Engineer: The target is a bacterial mobilization protein from Streptococcus acidominimus.

Target sequence: MNNRYRTNLRMVYLSDSENQQLISRMREMGSRTFSEYARWALLYPERSIVKIDTSGYEELMRELTRIGNNINQLARLSHQEQQVSSFTVEQLNESFEQLLLEIKVEFSASVKKVEEHYGRY

Starting binder: GEFVIDLDDPKVQKYMSILKKGKKGGIKEELEAFAEVYNDLLDEADDDDDDDDKRDALMILLYMLLEAI

Analyst: All structures here are predicted, and every outcome is computed from their interfaces rather than measured.

Engineer: The first mutant changes the binder's leucine 7 to isoleucine, leucine 31 to alanine and alanine 68 to aspartate. On the target, Leu7 touches Ser48 and Val50; Leu31 meets Leu74, Ala75, Leu92 and Phe96; and Ala68 meets Leu100.

Analyst: It ranks worse, with no reliable placement on the target. Lost hydrophobic bulk or a charge beside Leu100 could be responsible.

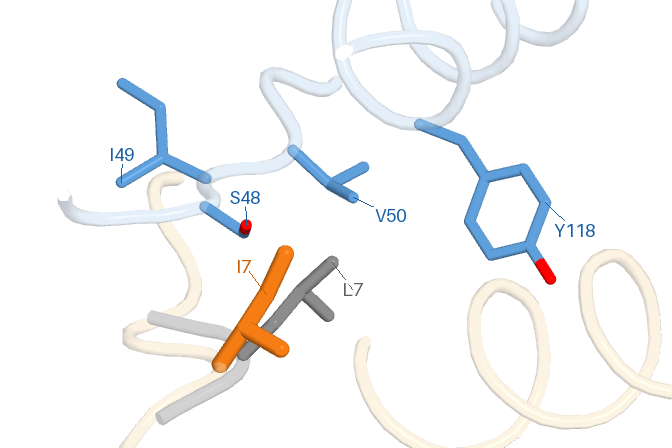
Leucine 7 to isoleucine, overlaid on the earlier pose, with the old side chain gray, the new orange, and target residues including Ser48 and Val50 blue. These views use one predicted model apiece and draw its polar contacts as dashes; the discussion ignores those that don't recur across predictions.

Engineer: What about tyrosine 38 to threonine? The ring lies against the target's Gly68 and Asn72.

Analyst: That is expected to hurt, and the binding geometry becomes uncertain. Threonine is probably too short to cover the surface that glycine leaves open.

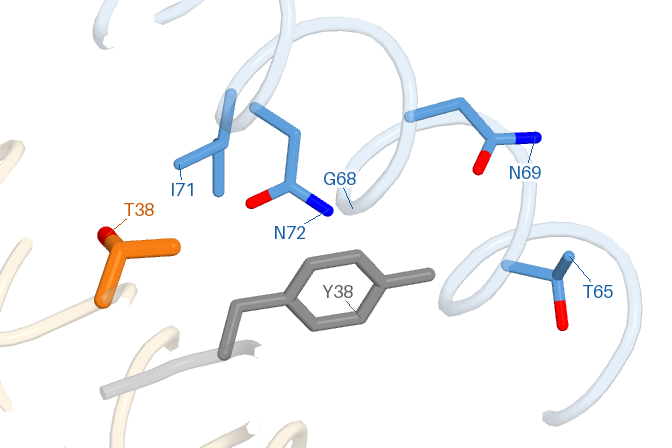
Tyrosine 38 to threonine, near target Gly68 and Asn72.

Engineer: And isoleucine 69 to glutamine? This terminal residue touches the target's Leu100 and Lys104.

Analyst: It ranks better and becomes the incumbent, the design we build on. Glutamine still touches Leu100 and adds a hydrogen bond to its backbone, which may secure the binder's end.

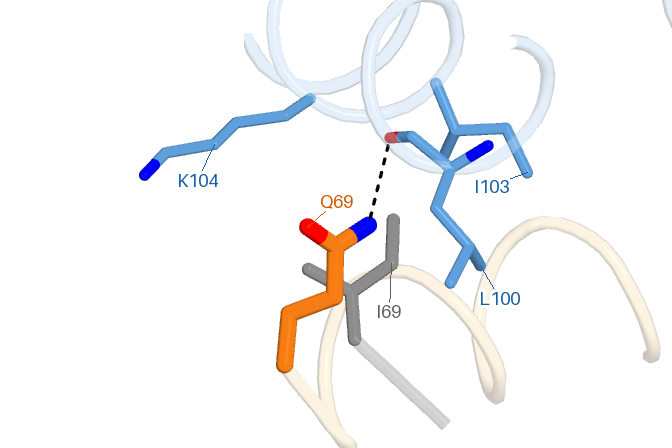
Isoleucine 69 to glutamine, near target Leu100, Ile103 and Lys104.

Engineer: Next are leucine 31 to valine and leucine 58 to valine. Leu31 now meets target Ile71, Leu92 and Phe96, while Leu58, in the third helix, meets Met61 and Leu64.

Analyst: The pair is predicted to destabilize the complex greatly, and no dependable pose emerges. Valine may reach these hydrophobic patches poorly, and it is less comfortable in helices, but either substitution could dominate.

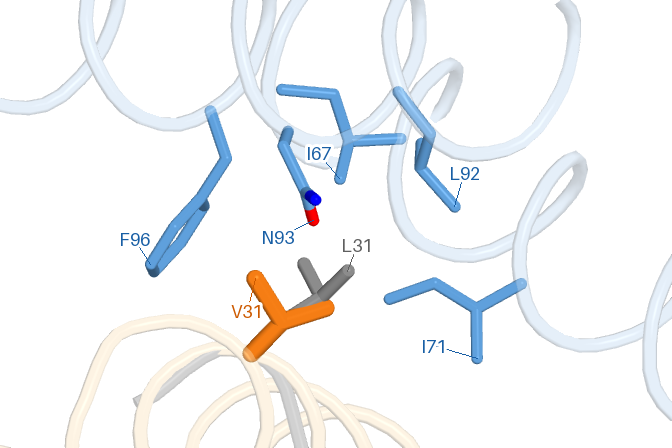
Leucine 31 to valine, overlaid on the earlier pose, near target Ile71, Leu92 and Phe96.

Engineer: Consider leucine 7 to isoleucine, leucine 31 to phenylalanine and leucine 66 to valine. Leu7 lies along target residues 48 to 50, Leu31 has the same partners, and Leu66 touches Ile103, Phe107 and Ser108.

Analyst: This mutant is less likely to bind, by the model. Ile7 keeps its backbone hydrogen bond but loses Ile49, Phe31 retains leucine's partners, and Val66 reaches only Phe107. Thinner packing may explain the decline.

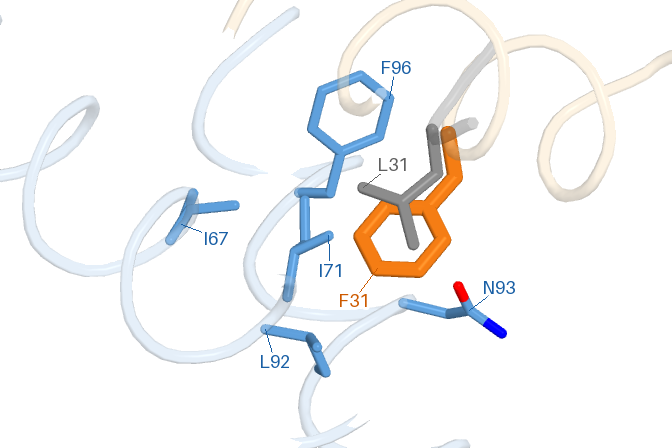
Leucine 31 to phenylalanine, near target Ile71, Leu92 and Phe96.

Engineer: How do phenylalanine 3 to valine and leucine 62 to methionine fare? Phe3, on the binder's strand, touches target Ile52 and Thr54. Leu62 sits among Leu60, Leu64, Ile103 and Phe107.

Analyst: They are predicted to stabilize the complex, and both carry forward. Val3 keeps its contacts, including backbone pairing with Ile52, while Met62 keeps all but Leu64. Valine suits strands, and flexible methionine may fit better between the target's helices, though neither can be credited alone.

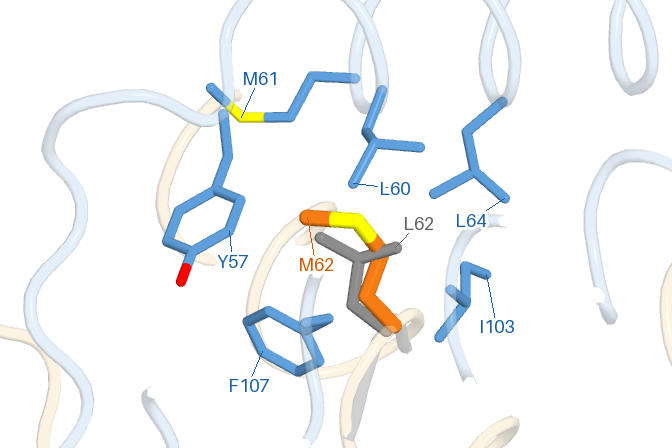
Leucine 62 to methionine, near target Leu60, Leu64, Ile103 and Phe107.

Engineer: Now take lysine 23 to phenylalanine, leucine 31 to isoleucine and tyrosine 38 to phenylalanine. Lys23, in the first helix, has no lasting partner. Leu31 meets target Ile71, Leu92 and Phe96, and Tyr38 now covers Thr65 and Gly68.

Analyst: Together they are predicted to boost binding, giving a new incumbent. Phe23 reaches target Phe96 and Leu100, Ile31 trades Leu92 for Asn93, and Phe38 covers the same spot without a hydroxyl. The enlarged hydrophobic surface is a plausible cause, but it is not isolated.

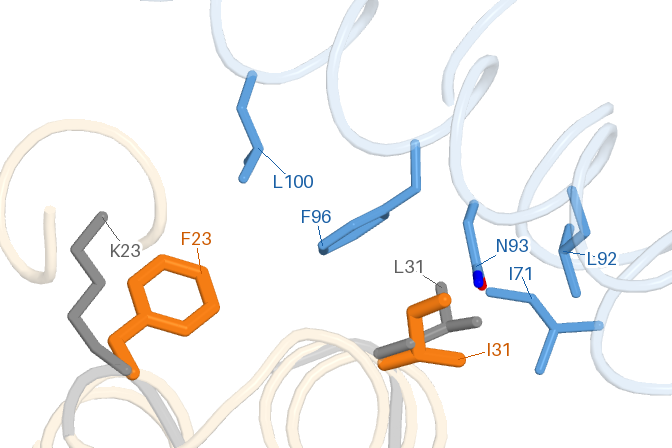
Leucine 31 to isoleucine and lysine 23 to phenylalanine, near target Ile71, Phe96 and Leu100.

Engineer: What of isoleucine 27 to arginine with leucine 58 to lysine? Ile27 touches target Asn93, Phe96 and Glu97, and Leu58 rests on Met61 and Leu64.

Analyst: The ranking is about level, so the incumbent stays. Both keep their partners, while Arg27 adds a salt bridge to Glu97 and Lys58 a hydrogen bond to target Thr65. The cost of shedding water may cancel those gains.

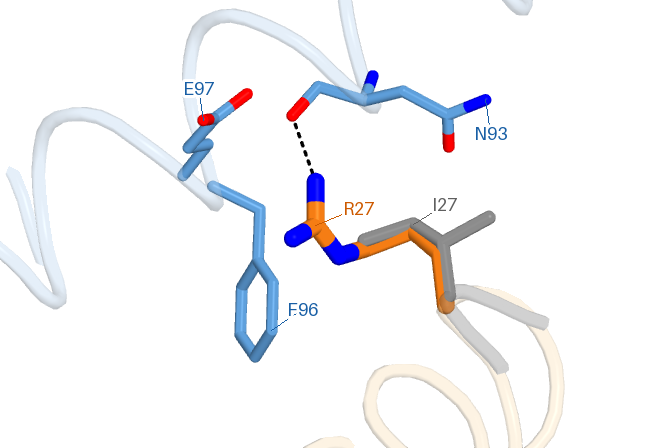
Isoleucine 27 to arginine, near target Asn93, Phe96 and Glu97.

Engineer: Another mutant has leucine 58 to tyrosine, methionine 62 to tryptophan and glutamate 67 to glutamine. Leu58 meets target Met61 and Leu64; Met62 meets Leu60, Ile103 and Phe107; and Glu67 forms a salt bridge with Lys113.

Analyst: It ranks far worse, and the model cannot place it with confidence. The large rings may crowd the target's helices, and glutamine lacks the charge for the salt bridge.

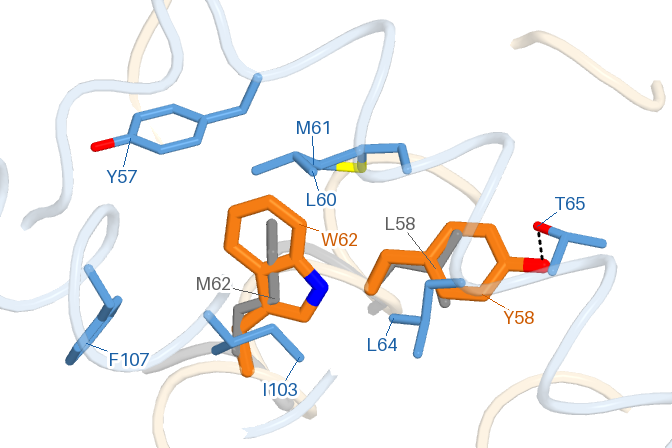
Methionine 62 to tryptophan and leucine 58 to tyrosine, near target Leu60, Met61, Leu64 and Phe107.

Engineer: Suppose isoleucine 27 to arginine comes with aspartate 53 to alanine. Ile27 lies against target Asn93, Phe96 and Glu97, whereas the binder's Asp53 makes no consistent contact.

Analyst: Predicted binding is essentially unchanged. Arg27 again pairs with Glu97, and Ala53 stays out of the interface. That salt bridge seems to offer little over isoleucine's packing.

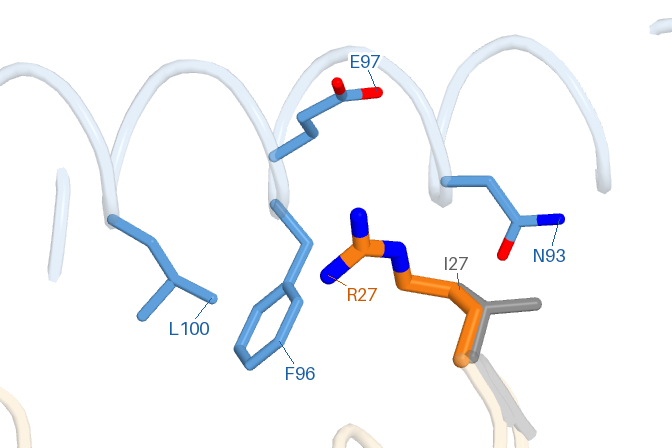
Isoleucine 27 to arginine, near target Asn93, Phe96, Glu97 and Leu100.

Engineer: What about leucine 58 to phenylalanine, tyrosine 63 to phenylalanine and glutamine 69 to tyrosine? Leu58 touches target Met61 and Leu64; Tyr63 touches Val50, Ile52 and Val111; and Gln69 bonds to Leu100's backbone.

Analyst: They are predicted to diminish binding sharply. Both phenylalanines keep the old partners. Tyr69 still touches Leu100 but bonds to target Glu97 instead, and the binder's Ile27 loses Phe96 and Glu97. That disturbance may contribute, though the contacts hardly explain so large a drop.

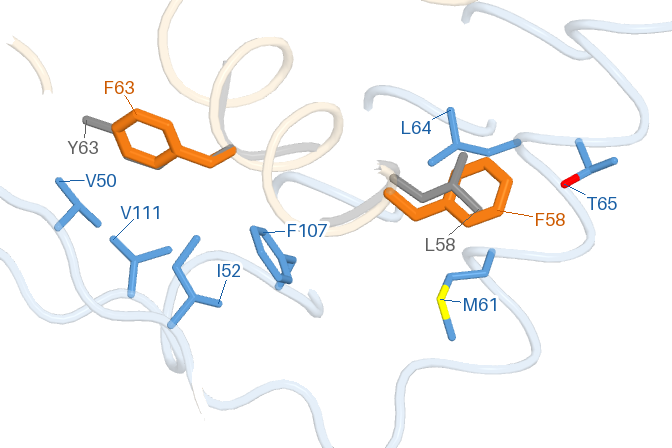
Tyrosine 63 to phenylalanine and leucine 58 to phenylalanine, near target Val50, Ile52, Met61 and Leu64.

Engineer: And leucine 58 to lysine with leucine 66 to tyrosine? Leu58 meets target Met61 and Leu64, and Leu66 now touches only Ser108.

Analyst: The mutant roughly ties the incumbent and is not kept. Lys58 adds its bond to target Thr65, and Tyr66 spreads across Lys104, Phe107 and Ser108. Position 66 apparently has room for a ring without needing one.

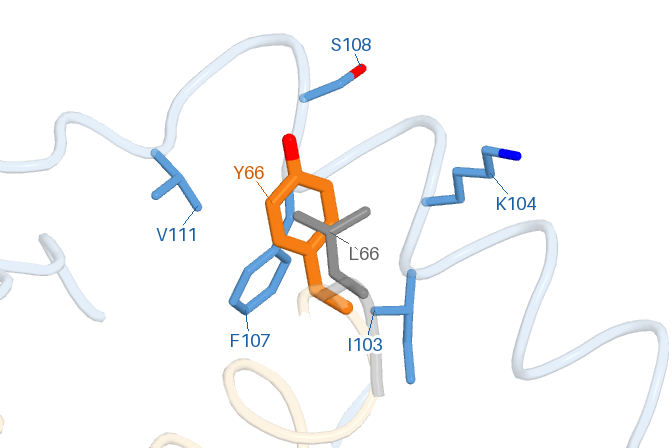
Leucine 66 to tyrosine, near target Lys104, Phe107 and Ser108.

Engineer: Next come alanine 35 to serine and leucine 65 to valine. Ala35 grazes target Ile71, and Leu65 contacts Leu100 and Ile103.

Analyst: They are expected to make little difference. Ser35 brushes Ile71 and Asn72, while Val65 keeps only Ile103. These small changes may lie at the margins of the packing that matters.

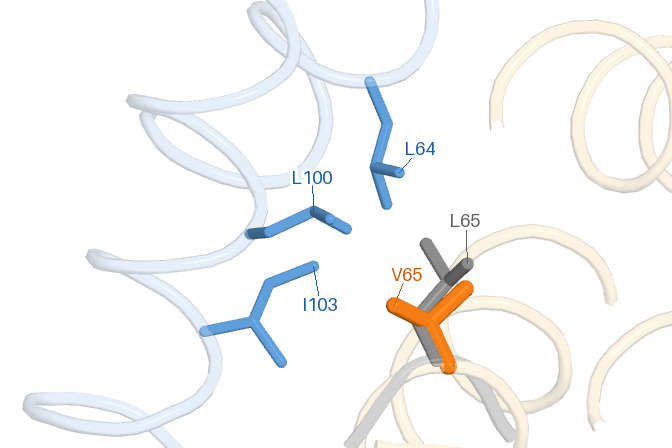
Leucine 65 to valine, near target Leu64, Leu100 and Ile103.

Engineer: What happens when isoleucine 27 to arginine, leucine 58 to lysine and leucine 66 to tyrosine are combined? Ile27 meets target Asn93, Phe96 and Glu97; Leu58 meets Met61 and Leu64; and Leu66 meets Ser108.

Analyst: The result is about as likely to bind, by the model. The Glu97 salt bridge, Thr65 hydrogen bond and wider tyrosine contact all reappear, which suggests that extra contacts need not add stability.

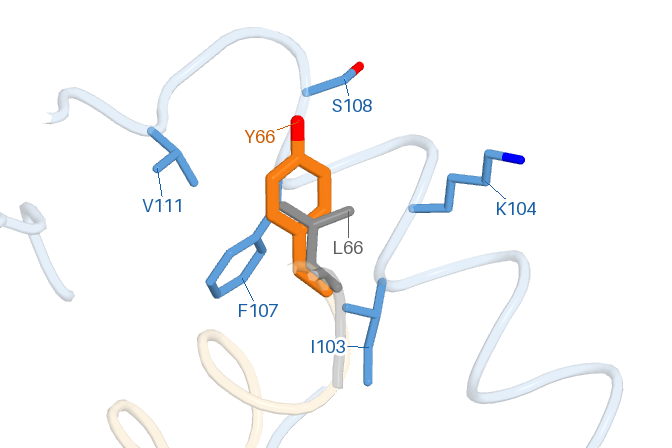
Leucine 66 to tyrosine, near target Ile103, Lys104, Phe107 and Ser108.

Engineer: And leucine 58 to lysine alone, against target Met61 and Leu64?

Analyst: It ranks about the same. Lysine keeps both contacts and bonds to Thr65. Its long carbon chain probably stands in for leucine while the charged tip finds a polar partner.

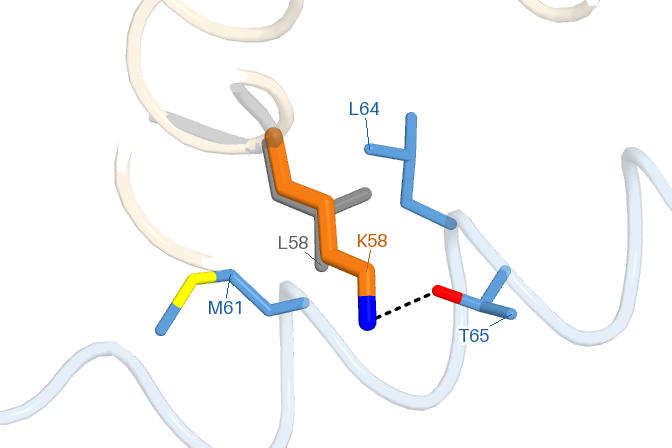
Leucine 58 to lysine, near target Met61, Leu64 and Thr65.

Engineer: How about isoleucine 5 to tryptophan and tyrosine 63 to valine? Ile5 pairs its backbone with target Val50, and Tyr63 covers Val50, Ile52 and Val111.

Analyst: That is expected to hurt. Trp5 preserves the pairing, but Val63 leaves Val50 and Ile52, touching target Phe107, Val111 and Val114. Losing the ring that spans the target's strand and helix may be the cause, though tryptophan could contribute.

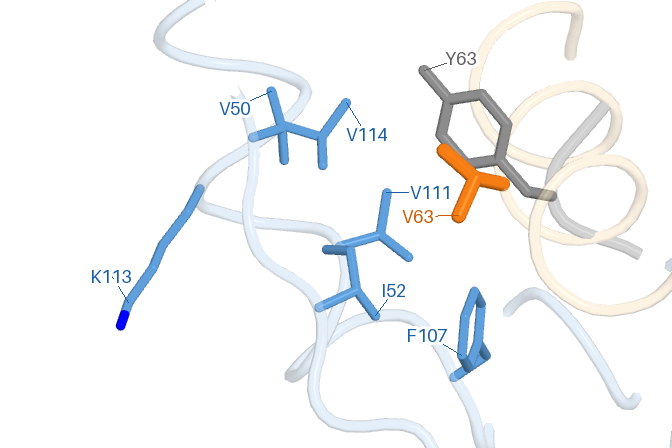
Tyrosine 63 to valine, near target Val50, Ile52, Phe107 and Val111.

Engineer: What does leucine 58 to methionine do at the contact with target Met61 and Leu64?

Analyst: Predicted stability hardly moves, so leucine stays. Methionine touches the same residues, presumably supplying a similar hydrophobic surface.

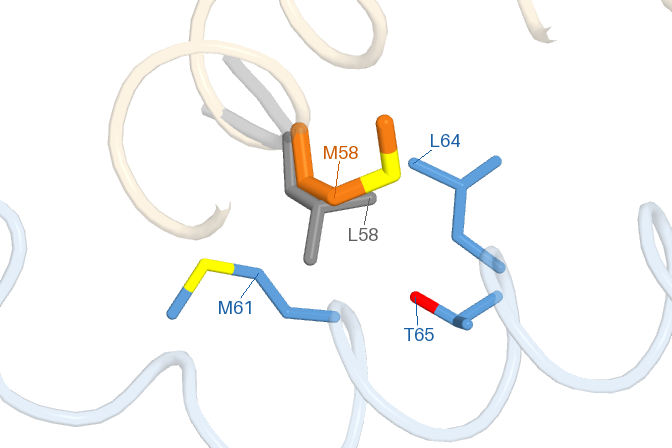
Leucine 58 to methionine, near target Met61, Leu64 and Thr65.

Engineer: Which design is best overall?

Analyst: The incumbent carrying Val3, Phe23, Ile31, Phe38, Met62 and Gln69. It ranks far better than the start, with a confidently predicted interface.

Final binder: GEVVIDLDDPKVQKYMSILKKGFKGGIKEEIEAFAEVFNDLLDEADDDDDDDDKRDALMILMYMLLEAQ

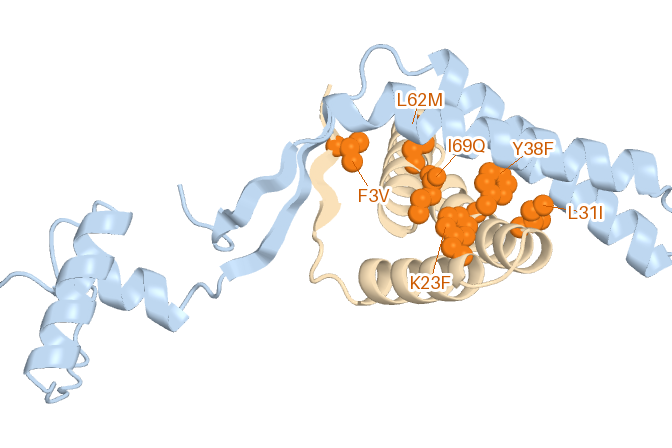
The final complex, with the target pale blue, the binder pale orange and side chains that differ from the start as orange spheres.

Engineer: What does this target want from a binder?

Analyst: The predictions favor backbone pairing through binder positions 1, 3, 5 and 7 along target residues 48 to 54, plus a broad hydrophobic face against the target's helices. Binder Phe23, Ile27, Ile31 and Phe34 surround target Phe96. An aromatic ring at 38 covers Gly68, methionine at 62 fits against Leu60, Ile103 and Phe107, and Tyr63 links Val50 and Ile52 with Val111. At the binder's end, Glu67 pairs with target Lys113, and glutamine at 69 is the only substitution predicted to help on its own.

Position 58 accepts leucine, methionine or lysine, all fairly long and nonaromatic. The predictions disfavor threonine at 38 and, on evidence from combined substitutions only, small residues at 31 or 63, valine or rings at 58, and tryptophan at 62. Added polar bonds to target Glu97 or Thr65 bring no predicted gain.